Designing a nanobody against zebrafish Band 4.1-like protein 4

The target was Band 4.1-like protein 4 (epb41l4a) from Danio rerio.

Target sequence: FYCEVLLLDESKLILTTQQQGIKKSTRGSVVLDYVFSHVNLAETEYFGVRYCDRSHQTFWLDPSKTLAEHKDLIATGPPYTLYFGVKFYAEDPGKLKEEITRYQFFLQVKQDVLQGRLPCAFNISAQLAALAIQSELGDYDPYKHTAGYVSEYRFVPDQKEDLEDSIEQIHKTLLGQVPAEAENNYLAIAKTLEMYGVDLHPVFGEKQAEYFLGLTPVGVVVYKNKTQVGKYFWPRITKVYFKETQFELRVLGRDCNETSFFFDAASKTACKNLWKCCVEHHTFFRMPE

Starting nanobody, numbered sequentially along the chain: ELQLVESGGGLVQAGGSLTVSCAASGFTFSDYAMGWSRQAPGKERELVAMITWEGATYYADTVSGRFTISRDNAKNTLYLQMNSLKPEDTAMYYCAAGDEGTYTIHPEEYDYWGQGTQVTVSG

In silico complex, binder last:
């Protein structure tokens, strides 16, 4: 067995039979524990490890199953590639107990912005990028940070010169912020963005109308044409069911009546994955703090 | 044929602990969502806890933090560990099973039920 776990700092953790004793009979929890120990996490409940199948669908490694039971993972290797990341986005990352946990959230959200999963307007992009530079480089220093220094870093998908100029100007105003403070300020801004912590799943409604279901820290959001058309908080969800490609979400309304919403996934595999992710979110975000 | 048999009920003092279990046979246990419900005298049956075949759990607010549902797929057995028991936990406890896609707070939506085991919390 040979796998690479890609971490959020762009480093790799190599896990093998010879060095860690990891076999196909090993449970996913053992792999997760190696990763969690490597990054020094105690608040592990927010995090997981993902893999992609040959059809480019992503799945979370199930800690209770053996690696052999992850058929779609096993079909891709050896070697295997796994991705460490935030599975459940804390609604307020500032309340996370340990700085290392907030640091990992910062790395994840920075990646979300860079990859376009967390869209933000120009002024917000500049603020976030300046905080990321403050964390990475420290205070602006005109002897170190010569003209165009921002262009050596990527913060957003389409980073142009006018944005880079704005980033530099904001960086100059952050004098004295230590890395942990800048990272916390990054998260404080990012958590307010609409797509923060949203796990999107494509689905179809009646007459094959295209929708997305967003699994979020507060509930399930239904999107059509990038517009929110429904929002159902986790405590109001009374049933999550799937059979074949049909997904059912039942919600309790303010009138104490329950209404079921039905969607179709593109495949049985996608439907089961949507169902599993939705149930896992409901379980996590329904639990008392 | 599908069978669910609960055991482990009994009399326990308030603040005590008790584990009830459910032996399942006649089906592929690992493919089913499983749950515990309870019915106190004169009351409607309520969901206590459920666990999906993927291992995700749900707890009613009245037992959250005190009860733990678990399953052992190798032994075809469902468990409910009950801690910090209160007199209001006194009820007949039922094991239930639903198809693999089942995740619902309504106990009547489970397809199969056991006969129940009585738990009585005194004092």
């Amino acid at each position: 067995f040979y796998c690479e776990v890609l971490l959020l700092d762009e480093s790799k953790l190599i896990l093998t039979t010879q060095q860690q004793g990891i076999k196909k009979s090993t449970r996913g929890s053992v792999v997760l524990d190696y990763v969690f120990s490597h990054v020094n996490l105690a608040e592990t409940e927010y995090f997981g490890v993902r893999y992609c199948d040959r059809s480019h669908q992503t799945f979370w490694l199930d800690p209770s199953k053996t690696l052999a039971e992850h058929k779609d993972l096993i079909a891709t290797g050896p070697p295997y590639t796994l991705y460490f990341g935030v599975k459940f986005y804390a609604e307020d990352p500032g309340k996370l107990k340990e700085e290392i946990t907030r640091y990992q959230f910062f790395l994840q959200v920075k990646q979300d912005v860079l990859q376009g999963r967390l869209p933000c307007a120009f002024n917000i992009s500049a603020q976030l990028a300046a905080l990321a530079i403050q964390s990475e480089l420290g205070d602006y220093d005109p002897y170190k940070h010569t003209a165009g220094y921002v262009s050596e870093y990527r913060f957003v998908p389409d980073q142009k010169e006018d944005l880079e100029d704005s980033i530099e100007q904001i960086h100059k105003t952050l004098l004295g912020q230590v890395p942990a403070e800048a990272e916390n300020n990054y998260l404080a801004i990012a958590k307010t963005l609409e797509m923060y912590g949203v796990d999107l799943h494509p689905v179809f409604g009646e007459k094959q109308a295209e929708y997305f279901l967003g699994l979020t820290p507060v509930g399930v959001v239904v999107y059509k044409n990038k517009t929110q058309v429904g929002k159902y908080f986790w405590p109001r969800i009374t049933k999550v069911y799937f059979k074949e490609t049909q997904f059912e979400l039942r919600v309790l309304g303010r009138d104490c009546n329950e209404t079921s919403f039905f969607f179709d996934a593109a495949s049985k595999t996608a439907c089961k994955n949507l169902w599993k992710c939705c149930v896992e979110h409901h379980t996590f975000f329904r639990m008392p703090e | 044929e599908l069978q669910l048999v609960e055991s482990g009920g009994g009399l326990v003092q308030a603040g005590g602990s008790l584990t009830v279990s459910c032996a399942a046979s006649g089906f592929t246990f690992s493919d089913y969502a499983m749950g515990w419900s309870r019915q106190a005298p004169g009351k409607e049956r309520e969901l206590v806890a459920m666990i999906t075949w993927e291992g995700a759990t749900y707890y009613a607010d009245t037992v959250s933090g005190r009860f733990t549902i678990s399953r052992d797929n190798a032994k075809n057995t469902l468990y409910l560990q009950m801690n910090s028991l209160k007199p209001e936990d006194t009820a007949m406890y039922y094991c239930a099973a639903g198809d693999e896609g089942t995740y619902t707070i309504h106990p009547e939506e489970y397809d199969y039920w056991g006969q129940g085991t009585q738990v009585t919390v005194s004092g």

The structures and binding effects described here, however plausible, were computed and not measured.

Trial 1. With E54H, Y103S and E109D introduced, the binder's predicted affinity fell far below that of the starting design. In CDR2, Glu54 had formed salt bridges with target Lys65 and Lys276. In CDR3, Glu109 had paired with target Arg250, and Tyr103 had rested against target Val240, Val279 and His282. The variant could not be placed reliably on the target. Losing a negative charge and a large aromatic ring probably mattered, but the three changes could not be separated. None was kept.

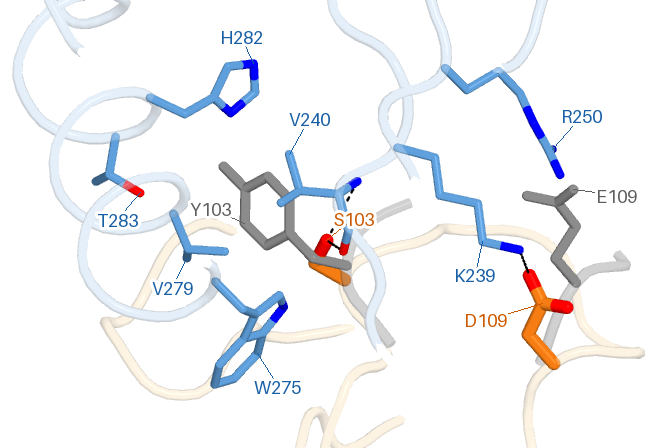
Y103S and E109D near target Lys239, Val240, Arg250, Val279 and His282, with old side chains gray, new ones orange and target residues blue. These views use one predicted model apiece and draw its polar contacts as dashes; some don't hold up in repeat predictions, and the text doesn't count them.

Trial 2. The predicted consequence of I105L for complex formation was a large loss. Ile105 of CDR3 had lain against Thr238, on a target strand, and shared a backbone hydrogen bond with it. With leucine, no dependable binding arrangement emerged. Isoleucine branches next to the backbone and favors extended conformations, which may have helped this version of the loop pair with the strand. The starting design remained the running best.

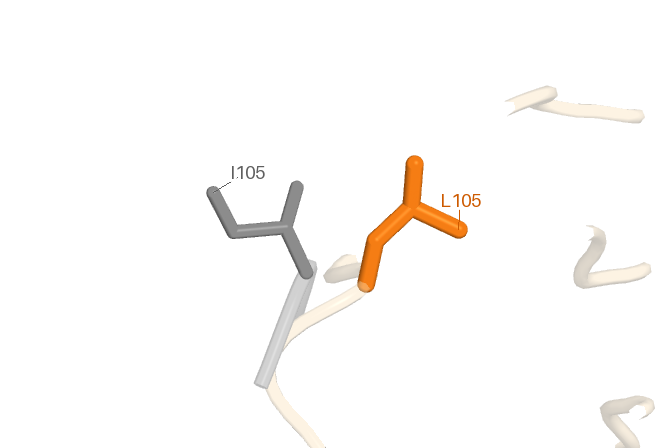
I105L, with the old binder laid onto the new pose and no target residue near enough to draw.

Trial 3. For G55R with I105L, the prediction was much stronger binding. Leu105 only grazed target Thr238, and Arg55 in CDR2, like the glycine before it, had no lasting target contact. Binder Tyr103 gained a hydrogen bond to target Thr283, while binder Tyr58 and His106 lost their packing against target Arg286 and Glu258, respectively. Only G55R distinguished this variant from trial 2, so it made the difference when Leu105 was present, although the contacts did not show why. Both changes were carried forward.

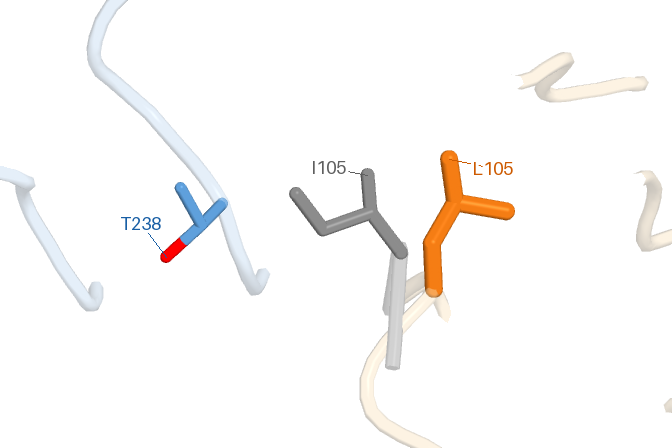
I105L beside target Thr238.

Trial 4. T52I, A56M and H106K left the binder's modelled hold far looser than that of the running best. In CDR2, Ile52 kept threonine's contact with target Trp275 and added Val279. Met56 lay against target Glu280, whereas alanine had brushed Val279 and Thr283. Binder Trp53 shifted from target Lys272 to Lys276, Val279 and Glu280, and binder Glu54 lost its salt bridge to target Lys65. In CDR3, Lys106 replaced histidine's hydrogen bond to target Glu258 with a salt bridge, but also approached the positive target Arg250. Either that repulsion or displacement of CDR2 by bulkier residues could have caused the loss. All three changes were dropped.

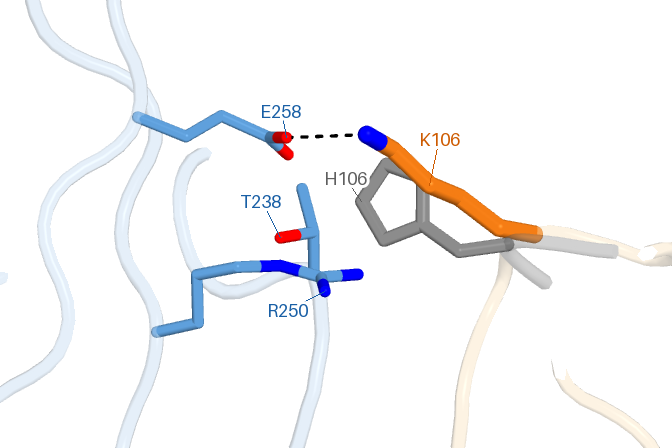
H106K among target Thr238, Arg250 and Glu258.

Trial 5. With W53S, R55G, A97K and L105I introduced, predicted affinity rose. Trp53 had leaned on Lys272 and Trp275 of a target helix, whereas Ser53 just reached Trp275. The neighboring binder Glu54 now formed a salt bridge with Lys272 and packed against Trp275, suggesting that removing the bulky ring made room for it. Binder positions 55 and 97 had no lasting contact before or after, and Ile105 met target Thr238 as lightly as leucine had. No single change could be credited. The new running best differed from the start only by W53S and A97K.

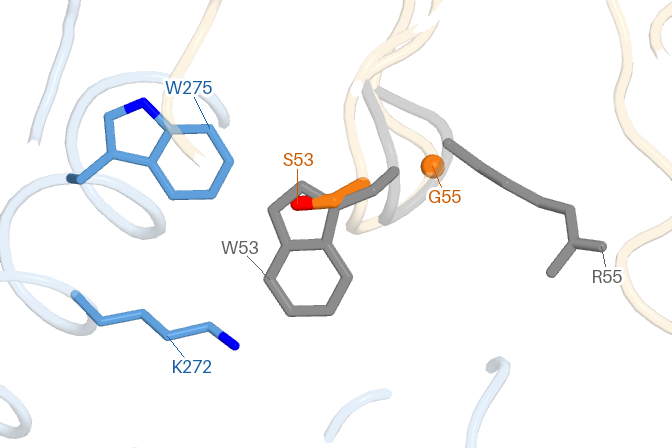
W53S and R55G, shown with target Lys272 and Trp275.

Trial 6. A56S had no appreciable consequence for predicted complex formation. Serine kept alanine's glancing contacts with Val279 and Thr283 on the target helix and added one with Glu280, but its hydroxyl made no hydrogen bond to them. Elsewhere, binder Glu108 gained a salt bridge to target Arg250, without evident benefit. Either small residue seemed to fit at position 56, and alanine was retained.

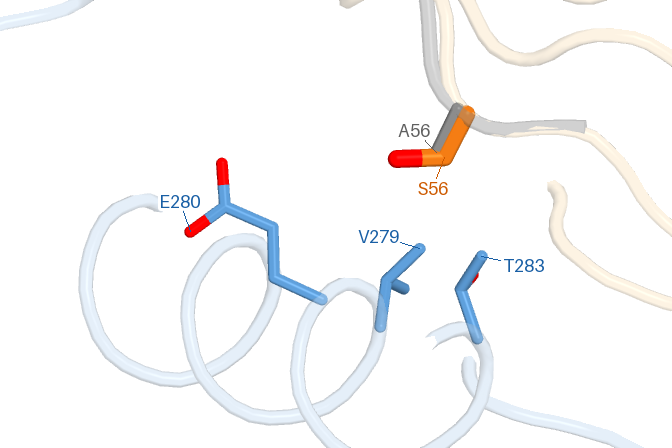
A56S facing target Val279, Glu280 and Thr283.

Trial 7. For M50L, K97A and H106W, the prediction was roughly unchanged binding. Binder positions 50 and 97 had no steady partner on the target in either form. Trp106, which like histidine has a ring NH, preserved the hydrogen bond to target Glu258 and also packed against it and Thr238. Binder Thr57 and Tyr58 gained hydrogen bonds to target Thr283 and Arg286, respectively, while binder Tyr103 lost its own to Thr283. The site apparently had room for a larger neutral donor, but the running best stood.

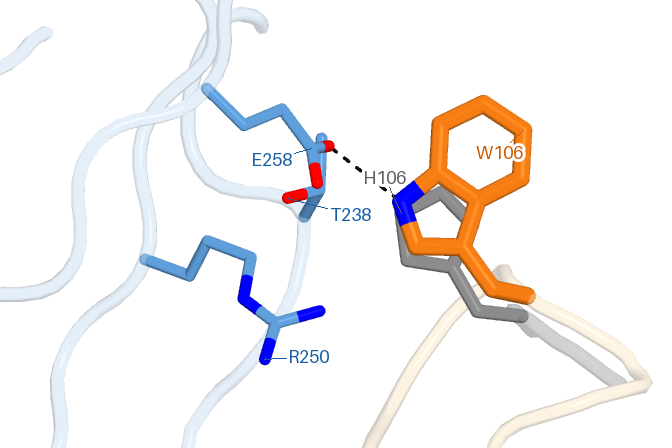
H106W with target Thr238, Arg250 and Glu258.

Trial 8. G55R and S64E left the modelled hold on the target about as it was. Neither original residue had made a lasting contact. Arg55 now formed a hydrogen bond with the target's own Ser64, and Glu64, in the binder framework, formed a salt bridge with target Arg286. Binder Glu54 also packed against target Lys272. The new polar pairs may have gained little over the interactions with water that they replaced. Neither change was adopted.

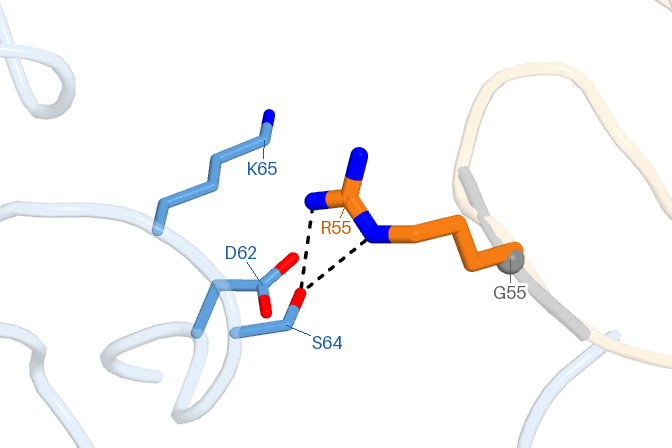
G55R near target Asp62, Ser64 and Lys65.

Trial 9. With S64E, K97A and E108D introduced, predicted affinity held steady. Glu64 again reached target Arg286, which serine had not, while CDR3 positions 97 and 108 had no persistent contact before or after. Binder Ile105 regained its packing and backbone hydrogen bond with target Thr238, and the backbone of binder Tyr59 bonded to Arg286. In exchange, binder Tyr58 lost its packing against target His282, and binder Tyr103 and Thr104 lost hydrogen bonds to target Thr283 and Thr238. Gains and losses plausibly cancelled, and the running best was unchanged.

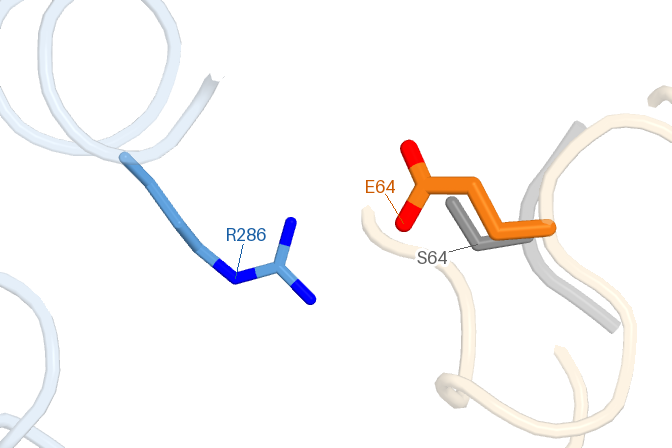
S64E beside target Arg286.

Trial 10. The predicted consequence of G55R, S64E, K97A and I105M for complex formation was a slight gain. Arg55 brushed target Ser64, and Glu64 brushed target Arg286 and Met287, where their predecessors had made no steady contact. Met105 touched target Thr238 as lightly as isoleucine had, and binder position 97 still had no partner. Binder Glu54 added packing against target Lys272, but that had also occurred in trial 8 without benefit. The contacts therefore gave no clear explanation. All four changes were carried forward.

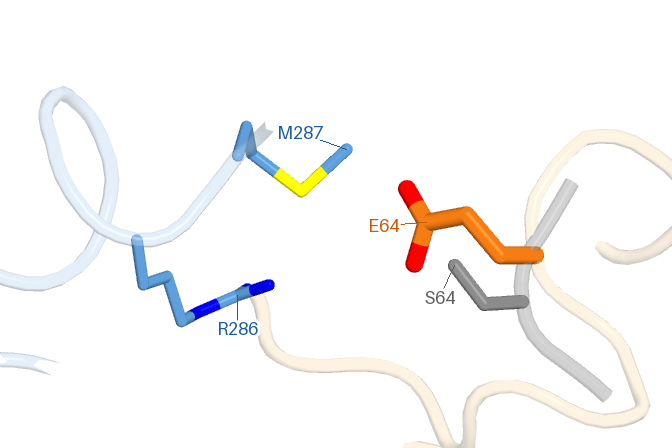
S64E with target Arg286 and Met287.

Trial 11. For A56S with E108D, predicted binding was flat against the new running best. Ser56 again added a faint contact with target Glu280 to those that alanine made with Val279 and Thr283. Asp108 kept the charge of glutamate and likewise found no steady partner. Both changes were probably too conservative to matter at such lightly engaged positions, and both were set aside.

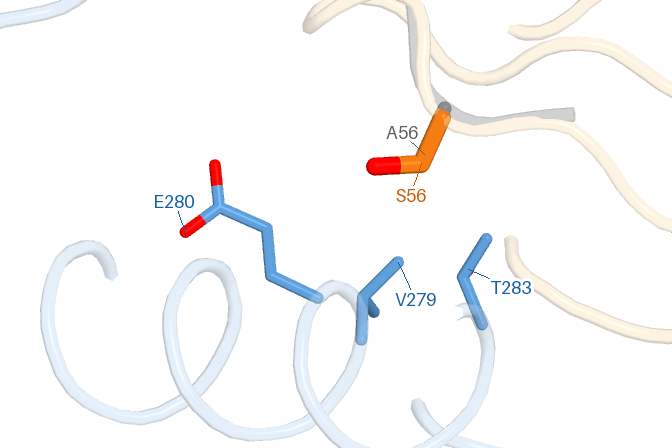
A56S alongside target Val279, Glu280 and Thr283.

Trial 12. A56S, A96V and M105I left the computed hold much as it was in the running best. Ser56 skimmed the target helix as before, and neither residue at binder position 96 engaged the target. Ile105 sat more closely against target Thr238 than methionine had and restored the backbone hydrogen bond. As in trial 9, binder Tyr59 bonded to target Arg286, while binder Tyr58 lost its packing against target His282 and binder Tyr103 its hydrogen bond to target Thr283. A closer fit on the strand seemed to be traded for a looser one on the helix. Nothing was carried forward.

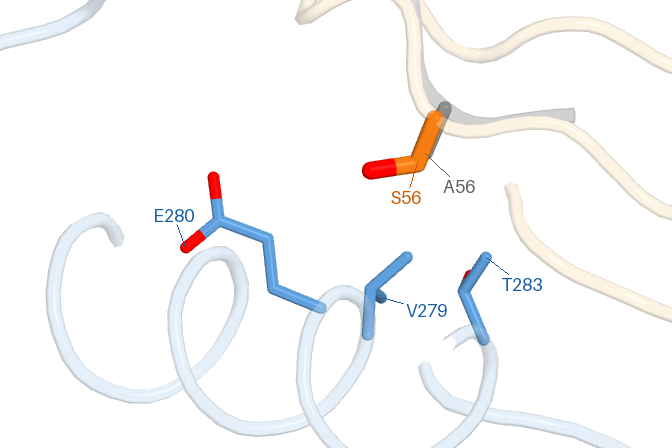
A56S and nearby target Val279, Glu280 and Thr283.

Trial 13. With E108D introduced alone, predicted affinity stayed about level. Neither glutamate nor the shorter aspartate made a lasting target contact from this CDR3 position. In agreement with trials 9 and 11, the length of this acidic side chain appeared unimportant, and Glu108 was retained.

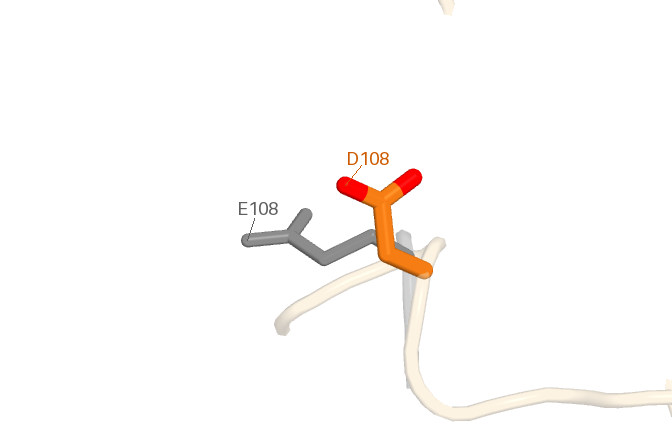
E108D, with no target residue close enough to show.

Trial 14. The predicted consequence of S53T, E64S and M105I for complex formation was a slight loss. Thr53, like serine, only grazed target Trp275, and binder Ser64 gave up glutamate's light contacts with target Arg286 and Met287. Ile105 again packed against and bonded to target Thr238, and binder Tyr103 lost its hydrogen bond to target Thr283, a trade that had cost nothing evident in trial 12. Binder Glu54 also lost its packing against target Lys272. The extra methyl at position 53 or the lost acid at 64 may have been responsible, but neither was tested alone. The changes were discarded.

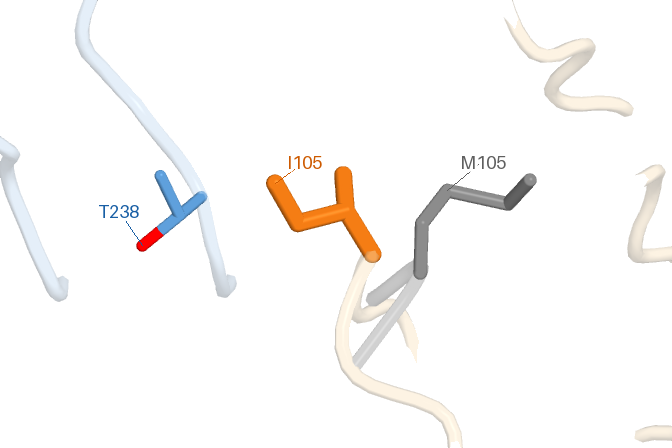
M105I beside target Thr238.

The best design overall came from trial 10. It carried W53S, G55R, S64E and I105M, had a confidently modelled interface, and was predicted to bind far better than the starting nanobody.

Final sequence: ELQLVESGGGLVQAGGSLTVSCAASGFTFSDYAMGWSRQAPGKERELVAMITSERATYYADTVEGRFTISRDNAKNTLYLQMNSLKPEDTAMYYCAAGDEGTYTMHPEEYDYWGQGTQVTVSG

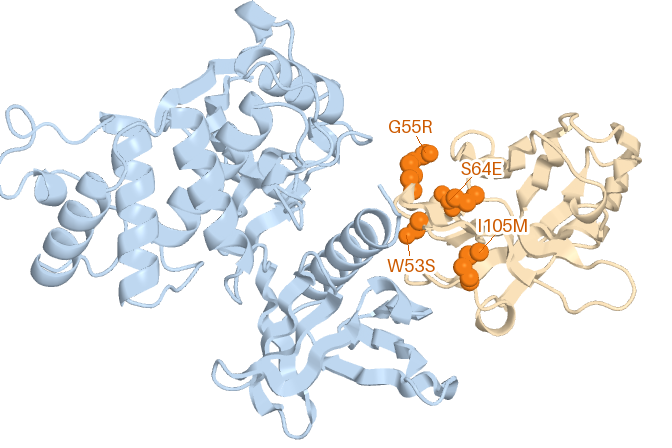
The whole final complex, with the target pale blue, the binder pale orange and the side chains that differ from the start as orange spheres.

The predictions favored a binder whose CDR3 paired with the target strand, using the backbones of Gly101 and Tyr103 to bond with target Phe242 and Val240. The ring of Tyr103 also reached Val279 and His282 on the target helix, while binder Thr52 lay against target Trp275 and binder Tyr58 against target His282 and Arg286. Acidic binder residues suited this largely basic surface: Glu54 met target Lys65, Lys272 and Lys276, Glu100 met target Lys272, and Glu109 met target Lys239 and Arg250. These roles were inferred from contacts, since none of these positions was changed alone.

Around that core, the predictions favored small residues at binder positions 53 and 56 and a neutral hydrogen bond donor at 106. Isoleucine, leucine and methionine could each serve at 105, although leucine did well only alongside Arg55. Extra polar contacts from positions 55 and 64 brought little by themselves. The combinations to avoid were those that removed both the acid at 54 and the ring at 103, or that added bulk at 52 and 56 while placing a positive charge beside target Arg250.